User: The target is 2-C-methyl-D-erythritol 4-phosphate cytidylyltransferase from Clostridium botulinum.

Target sequence: MVSAIVVAGGKGKRMGTVQSKQYLSLNGKPILYYTIKSFLDCKLVDNIILVVPSHEIDYCEKEILEKNSLKVNKIVAGGDERYDSVYNGLIEAKGSDIVLIHDGVRPFVSKETIENAIKYSEEYGAAAPGVMPKDTIKIIDDNRFSIDTPNRSHLISVQTPQAFKFDLIYDCHKKIKNENVNITDDTMVAEYFGNKVYIYPGEYTNIKITTPEDLIIGEYLVNR

Starting binder: GVAARLQRILRTYEGFLDQLSDAEWEDFADLAARRAILIDAGEPGATELDEDGRRAHRRYRAQMREARRERRRQQ

Predicted starting complex, target first:
Amino acid sequence: MVSAIVVAGGKGKRMGTVQSKQYLSLNGKPILYYTIKSFLDCKLVDNIILVVPSHEIDYCEKEILEKNSLKVNKIVAGGDERYDSVYNGLIEAKGSDIVLIHDGVRPFVSKETIENAIKYSEEYGAAAPGVMPKDTIKIIDDNRFSIDTPNRSHLISVQTPQAFKFDLIYDCHKKIKNENVNITDDTMVAEYFGNKVYIYPGEYTNIKITTPEDLIIGEYLVNR
Amino acid sequence: GVAARLQRILRTYEGFLDQLSDAEWEDFADLAARRAILIDAGEPGATELDEDGRRAHRRYRAQMREARRERRRQQ
């Protein structure tokens, strides 16, 4: 059983304008519509769990799902941080062999990327897509001087879906709640407890929609 | 303004844009220049440019083509 957890928010009421990003219209449909549709259109995904701020659940059921004839298996209230929201989704994904964790504002994830997420997480336990960063990346000191330039051929900008054997990531999320760490994504959660994460080629089109400029790219991608 | 917005788009999405054919890139540039002009004019919902907008559009399209040529020379 393969479950997809689509996370549409991590910081509730004080991030109102950020939360509205997944409801911004692109070609007459909200961003979140395209994200959910990508997983609905993938036959290998058996179960879709949508995680949204608790005060947005009724809106999502009515205006995103029912209005657009979409169905998901569960809608779950998010928590204070992204990792809390992911954990709430993982509780509802119990019984899965593989779980995919995906940003609700990444509406252009391809079927190939979703299928590779499943394939490589089955093989390696943990996997995520990534692309080589286009800019040179620097390490800086506390005084803002450059102290190193990592080898760019060994650098990846990680994307979602981030995919895991369920027991692996669920156990890691349970344990990380007792740690005092700043968590940025689910690959970090897995790595913190010693699990290797396999990175496979992602796509530059698998963008987050967060700015007006992103909507211009989104409009192009939708209409191409 | 418009030029700054277009430069941010070209820089931010260069990985994607590098993968476009010439025809696809021209379609993208047409859309991006039009939207950037309409947004800066305070008419983000409009679909058509007025005469001043059409002249600006041609100018920004030319600038975008030159930026693309420069980037391709550096690769």
């Amino acid at each position: 059983m393969v479950s997809a957890i689509v996370v549409a928010g991590g910081k509730g009421k004080r991030m109102g304008t950020v939360q509205s990003k997944q409801y911004l219209s692109l070609n007459g449909k909200p961003i979140l519509y395209y994200t959910i549709k990508s997983f609905l259109d993938c036959k290998l995904v058996d179960n879709i769990i949508l995680v949204v701020p608790s005060h947005e659940i009724d809106y999502c059921e009515k205006e995103i799902l029912e209005k657009n004839s979409l169905k998901v298996n569960k809608i779950v209230a998010g928590g204070d941080e992204r990792y809390d929201s992911v954990y709430n989704g993982l509780i509802e994904a119990k019984g899965s062999d593989i779980v995919l964790i995906h940003d609700g504002v990444r509406p252009f994830v391809s079927k190939e990327t979703i299928e590779n997420a499943i394939k490589y997480s089955e093989e390696y336990g943990a996997a995520a897509p990534g692309v080589m960063p286009k800019d040179t990346i620097k390490i800086i000191d506390d005084n803002r001087f450059s102290i190193d330039t990592p080898n760019r051929s060994h650098l990846i900008s990680v994307q979602t879906p981030q995919a895991f054997k369920f027991d692996l990531i669920y156990d890691c999320h349970k344990k990380i709640k007792n740690e005092n760490v700043n968590i940025t994504d689910d690959t970090m959660v897995a790595e913190y407890f010693g699990n290797k994460v396999y990175i496979y080629p992602g796509e530059y089109t698998n963008i987050k929609i967060t700015t007006p400029e992103d909507l211009i790219i989104g409009e192009y991608l939708v209409n191409r | 303004g418009v030029a700054a917005r277009l430069q941010r788009i070209l820089r931010t999405y260069e990985g994607f844009l590098d993968q476009l054919s010439d025809a696809e890139w021209e379609d993208f540039a047409d859309l991006a220049a039009r939207r950037a002009i309409l947004i800066d004019a305070g008419e983000p919902g409009a679909t058509e440019l007025d005469e001043d907008g059409r002249r600006a559009h041609r100018r920004y399209r030319a600038q975008m083509r030159e930026a693309r040529r420069e980037r391709r020379r550096q690769q």

All structures and binding outcomes here are predictions, untested by experiment.

Evaluate the binder replacements arginine 8 to asparagine and glutamine 19 to valine: better, worse or equivalent?

Expert: A slightly worse binder is predicted. Binder Arg8 forms a salt bridge with target Glu213, which the short, neutral Asn8 only grazes, and Val19 loses a faint contact with target Tyr204. Either could contribute. The starting design remains the running best.

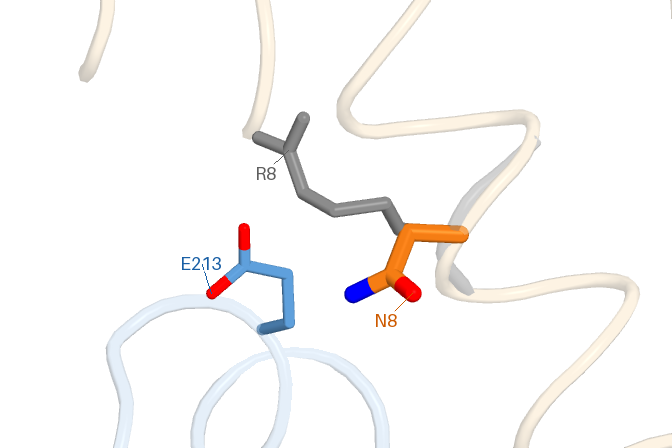
Arginine 8 to asparagine beside target Glu213, with the old side chain gray, the new orange and the target blue. Throughout, dashed lines are the polar contacts of just the one model drawn; the description keeps to bonds found in a majority of the models.

User: Does the candidate with glutamate 24 to methionine and arginine 35 to histidine bind more tightly than the running best?

Expert: No, far less tightly, by prediction. Binder Arg35 rests on target Ile216 and pairs with Glu219, while binder Glu24 skims target Tyr220. The candidate cannot be placed reliably, so its new contacts are unknown.

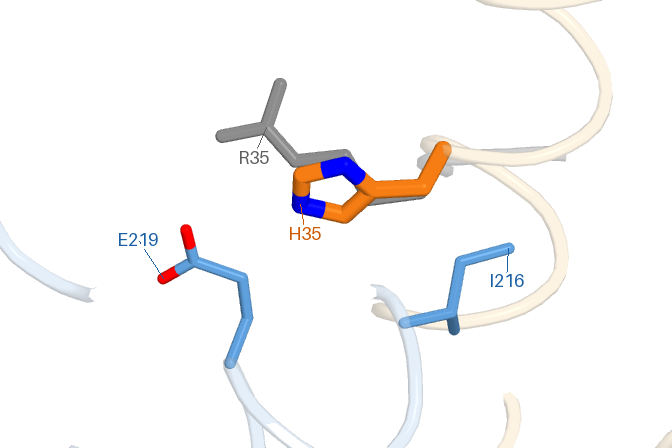
Arginine 35 to histidine, with target Ile216 and Glu219.

User: Might arginine 11 to aspartate with glutamate 14 to alanine weaken binding?

Expert: No, better binding is expected, and this becomes the running best. Binder Ala14 keeps the contact with target Lys134 while removing a negative charge near target Asp135, plausibly easing repulsion. Position 11 has no lasting contact either way, though its contribution isn't isolated.

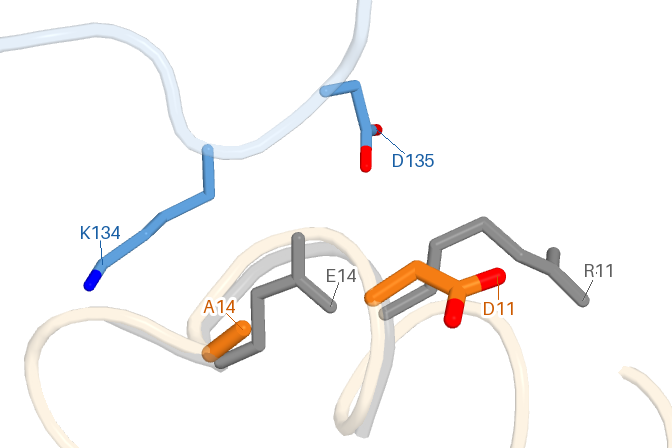
Glutamate 14 to alanine and arginine 11 to aspartate, with target Lys134 and Asp135.

User: Rate phenylalanine 16 to tyrosine with alanine 36 to tyrosine.

Expert: Very harmful, the predictions suggest. Binder Phe16 lies against target Tyr204, Thr205, Tyr220 and Leu221. Tyr16 hydrogen-bonds to the Tyr204 backbone and reaches Ile207 but leaves Tyr220 and Leu221, perhaps to accommodate its hydroxyl. Binder Tyr36 settles against target Ile216, and binder Arg5 loses target Glu213.

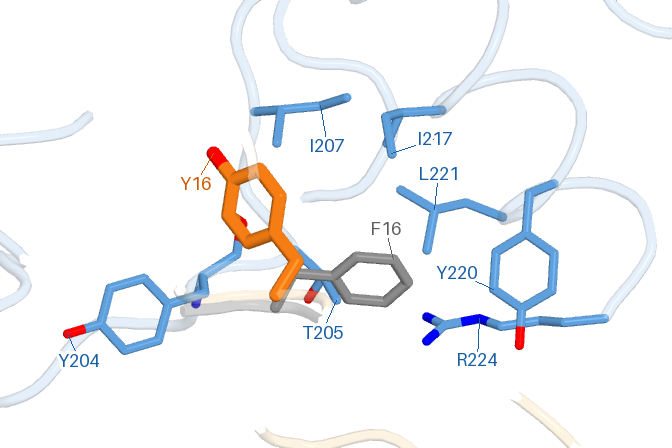
Phenylalanine 16 to tyrosine, with target Tyr204, Thr205, Ile207, Tyr220 and Leu221.

User: Evaluate arginine 5 to methionine with alanine 14 to glutamine: better, worse or equivalent?

Expert: About equivalent in predicted binding, so neither is kept. Binder Met5 still touches target Glu213 but cannot form arginine's salt bridge, while Gln14 adds a hydrogen bond to target Asp135. Loss and gain may cancel.

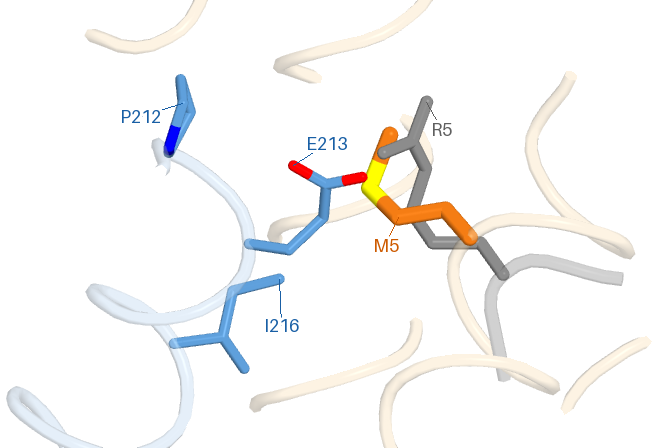
Arginine 5 to methionine, with target Pro212, Glu213 and Ile216.

User: Does arginine 8 to histidine with glutamate 24 to isoleucine tighten binding?

Expert: No, computed binding is far weaker. Binder His8 touches target Glu213 without the former salt bridge, and position 24 loses a backbone hydrogen bond with target Tyr220. Binder Asp18 also loses its pairing with target Lys134, so several polar losses may add up.

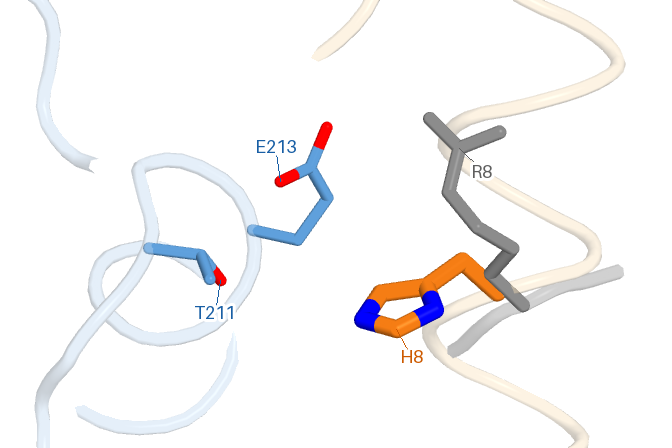
Arginine 8 to histidine, with target Thr211 and Glu213.

User: Might the candidate with tyrosine 13 to histidine and alanine 36 to serine bind more poorly?

Expert: No, it is predicted to bind better, and becomes the running best. The smaller His13 keeps tyrosine's hydrogen bond to target Asp214 and its contacts with Ile207 and Ile217. Binder Ser36, like alanine, only brushes target Ile216, and binder Arg5 loses its salt bridge. These contacts don't explain the gain.

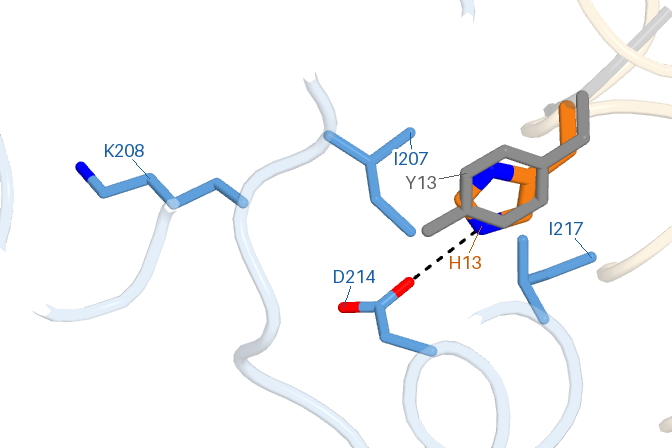
Tyrosine 13 to histidine, with target Ile207, Asp214 and Ile217.

User: Rate arginine 8 to serine with phenylalanine 28 to isoleucine.

Expert: Most likely neutral, and neither is kept. Binder Ile28 preserves phenylalanine's hydrophobic contacts with target Ile217 and Tyr220. Ser8 gives up the salt bridge to target Glu213, but binder Arg5 regains its own, possibly compensating.

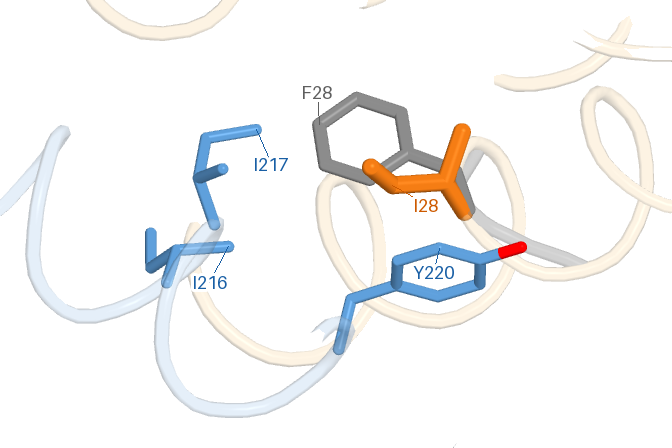
Phenylalanine 28 to isoleucine, with target Ile216, Ile217 and Tyr220.

User: Evaluate aspartate 11 to tyrosine with histidine 13 to tyrosine: better, worse or equivalent?

Expert: A worse binder, by prediction. Binder Tyr11 hydrogen-bonds to target Asp135, which aspartate hardly reaches, and Tyr13 retains the bond to target Asp214. Binder Phe16 loses target Ile217, but the contacts offer no clear explanation.

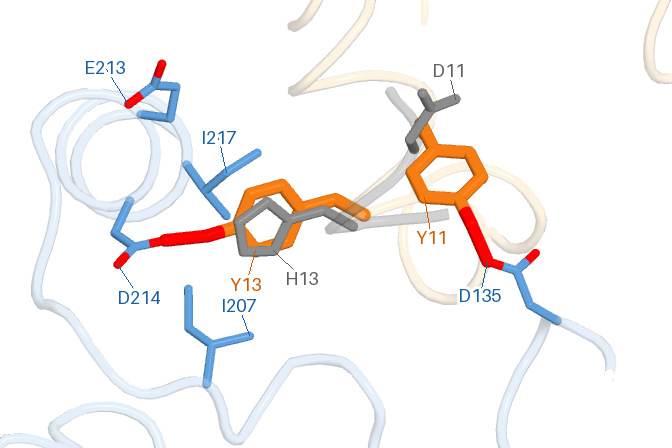
Histidine 13 to tyrosine and aspartate 11 to tyrosine, with target Asp135, Ile207, Asp214 and Ile217.

User: Does histidine 13 to asparagine with phenylalanine 28 to isoleucine give tighter binding?

Expert: No, much weaker binding is predicted. Binder Asn13 keeps target Ile217 but loses Ile207 and the hydrogen bond to Asp214. Binder Ile28 holds its contacts and appears in an earlier neutral candidate, so suspicion falls on asparagine, perhaps too short for this site.

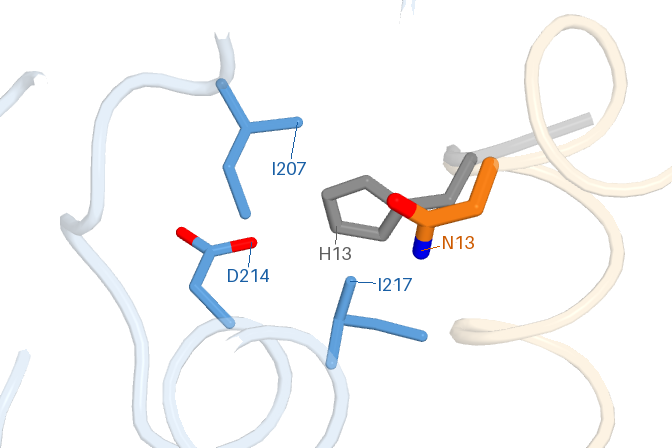
Histidine 13 to asparagine, with target Ile207, Asp214 and Ile217.

User: Might histidine 13 to isoleucine with arginine 71 to tyrosine weaken binding?

Expert: Yes, far poorer binding is expected. Binder Ile13 loses target Ile207, and its side chain cannot hydrogen-bond to Asp214, suggesting that hydrophobicity alone is insufficient here. Binder Tyr71 loses only marginal contacts, while Phe16 parts from target Tyr220 and Leu221.

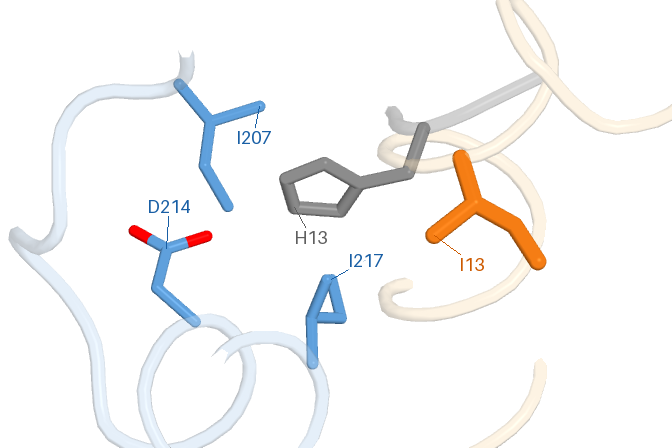
Histidine 13 to isoleucine, with target Ile207, Asp214 and Ile217.

User: Rate glutamine 19 to methionine with glutamate 24 to valine.

Expert: Very harmful to modelled binding. Binder Met19 makes fuller contact with target Tyr204, and Val24, like glutamate, skims target Tyr220. Binder Asp18 loses its salt bridge to target Lys134. Valine's poor fit to helices may also matter, since the direct contacts explain little.

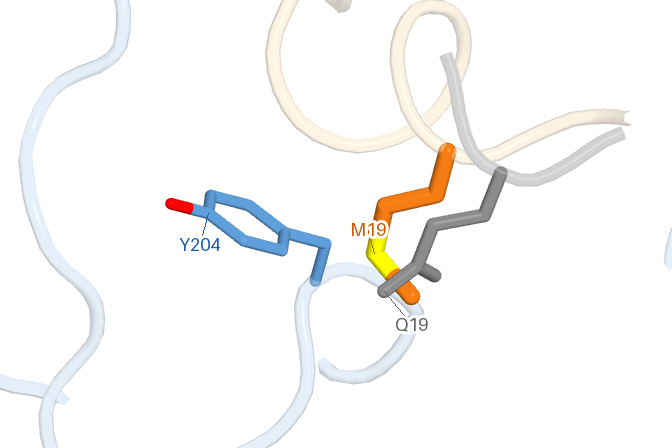
Glutamine 19 to methionine, with target Tyr204.

User: Evaluate glycine 15 to glutamine, phenylalanine 16 to methionine and serine 36 to valine: better, worse or equivalent?

Expert: Predicted to be roughly equivalent, so none is kept. Unlike glycine, binder Gln15 hydrogen-bonds to the backbone of target Met132 and Lys134. Met16 keeps phenylalanine's partners except target Tyr220, and Val36 stays peripheral. Losses elsewhere, including binder Asp18's salt bridge, may offset the new bonds.

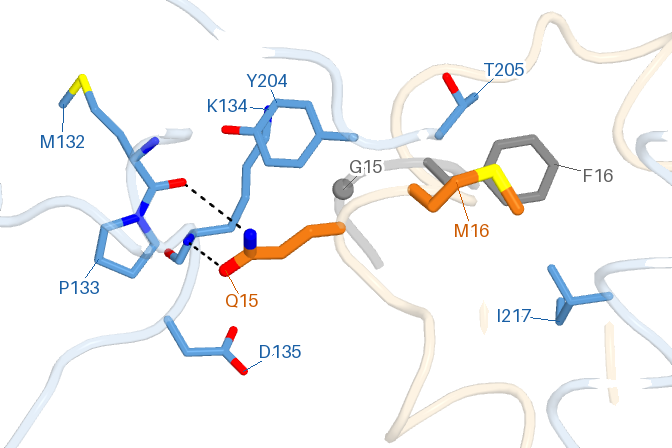
Phenylalanine 16 to methionine and glycine 15 to glutamine, with target Met132, Lys134, Tyr204 and Thr205.

User: Does arginine 5 to asparagine with glutamine 19 to leucine tighten binding?

Expert: No, predicted binding is weaker. Binder Asn5 scarcely reaches target Glu213, where arginine rests, and Leu19 loses glutamine's light touch on target Tyr204. Length may matter at position 5, where methionine keeps the contact, but the two effects aren't separated.

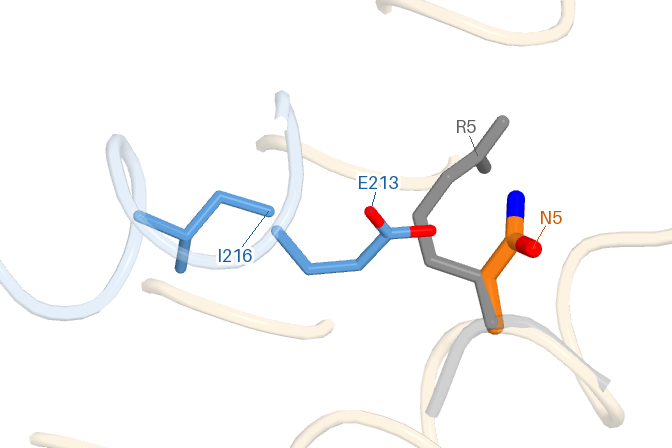
Arginine 5 to asparagine, with target Glu213 and Ile216.

User: Might histidine 13 to tyrosine, glutamine 63 to leucine and arginine 71 to tryptophan weaken binding?

Expert: Yes, poorer binding is expected. Binder Tyr13 keeps histidine's partners, position 63 stays off the interface, and Trp71 loses faint contacts with target Lys134 and Asp135. The cause is unclear.

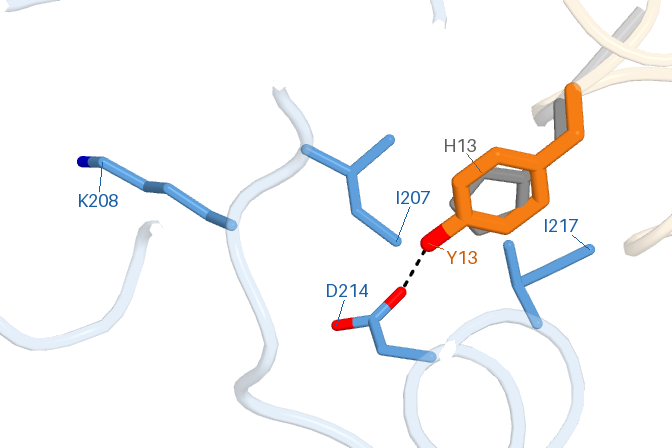
Histidine 13 to tyrosine, with target Ile207, Asp214 and Ile217.

User: Rate alanine 14 to tryptophan with glutamine 19 to methionine.

Expert: Neutral, by prediction, so the running best stands. Binder Trp14 and Met19 turn glancing contacts with target Lys134 and Tyr204 into fuller ones without evident benefit. Met19 seems tolerated, which points toward Val24 in their earlier pairing.

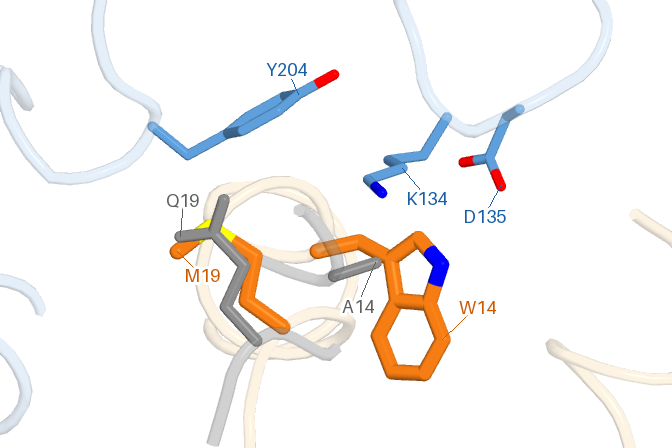
Alanine 14 to tryptophan and glutamine 19 to methionine, with target Lys134, Asp135 and Tyr204.

User: Evaluate histidine 13 to tyrosine, phenylalanine 16 to leucine and aspartate 52 to glutamate: better, worse or equivalent?

Expert: A slightly better binder is predicted, and all three are kept. Binder Tyr13 maintains the hydrogen bond to target Asp214. Leu16 holds target Tyr204, Thr205 and Leu221 but releases Ile217 and Tyr220, while binder Ile9 gains Ile217. Position 52 stays off the interface. Tyr13 may fit better beside the smaller leucine, though no candidate isolates that.

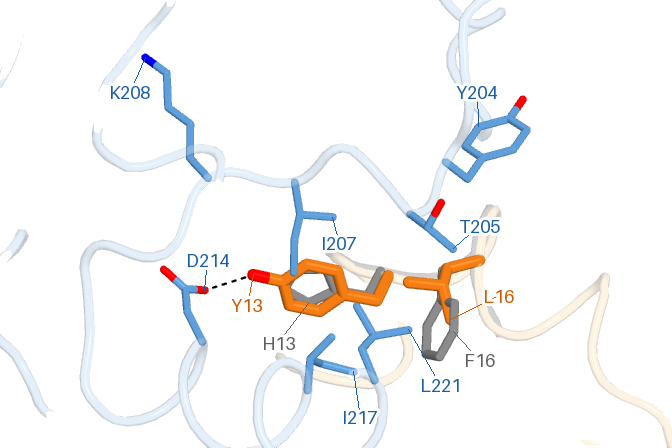
Phenylalanine 16 to leucine and histidine 13 to tyrosine, with target Tyr204, Thr205, Ile207, Asp214 and Leu221.

User: Which design is best overall, and what does this target want?

Expert: That last candidate, with far better predicted binding than the start. It carries Asp11, Ala14, Leu16, Ser36 and Glu52, with Tyr13 restored.

Final binder: GVAARLQRILDTYAGLLDQLSDAEWEDFADLAARRSILIDAGEPGATELDEEGRRAHRRYRAQMREARRERRRQQ

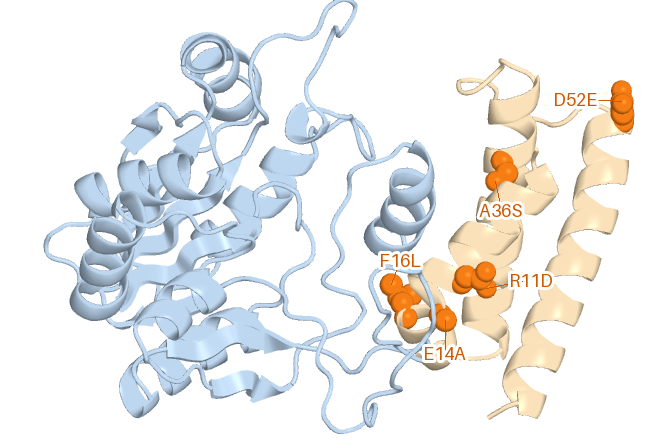
The final complex, with the target pale blue, the binder pale orange and side chains that differ from the start as orange spheres.

The predictions favor hydrophobic side chains at binder positions 9, 16, 20, 28 and 31, covering target Tyr204, Ile216, Ile217, Tyr220 and Leu221. At position 13 they favor a hydrogen-bonding ring, histidine or tyrosine, that reaches target Asp214 while lying against Ile207 and Ile217.

Complementary charges surround this core: binder Arg5 and Arg8 at target Glu213, binder Arg35 at target Glu219, and binder Asp18 at target Lys134. An uncharged residue seems preferable at position 14, near target Asp135.

The predictions argue against asparagine or isoleucine at 13, tyrosine at 16 and hydrophobic replacements for binder Glu24, although each is seen only alongside another replacement. Extra contacts at the rim do not reliably improve predicted binding.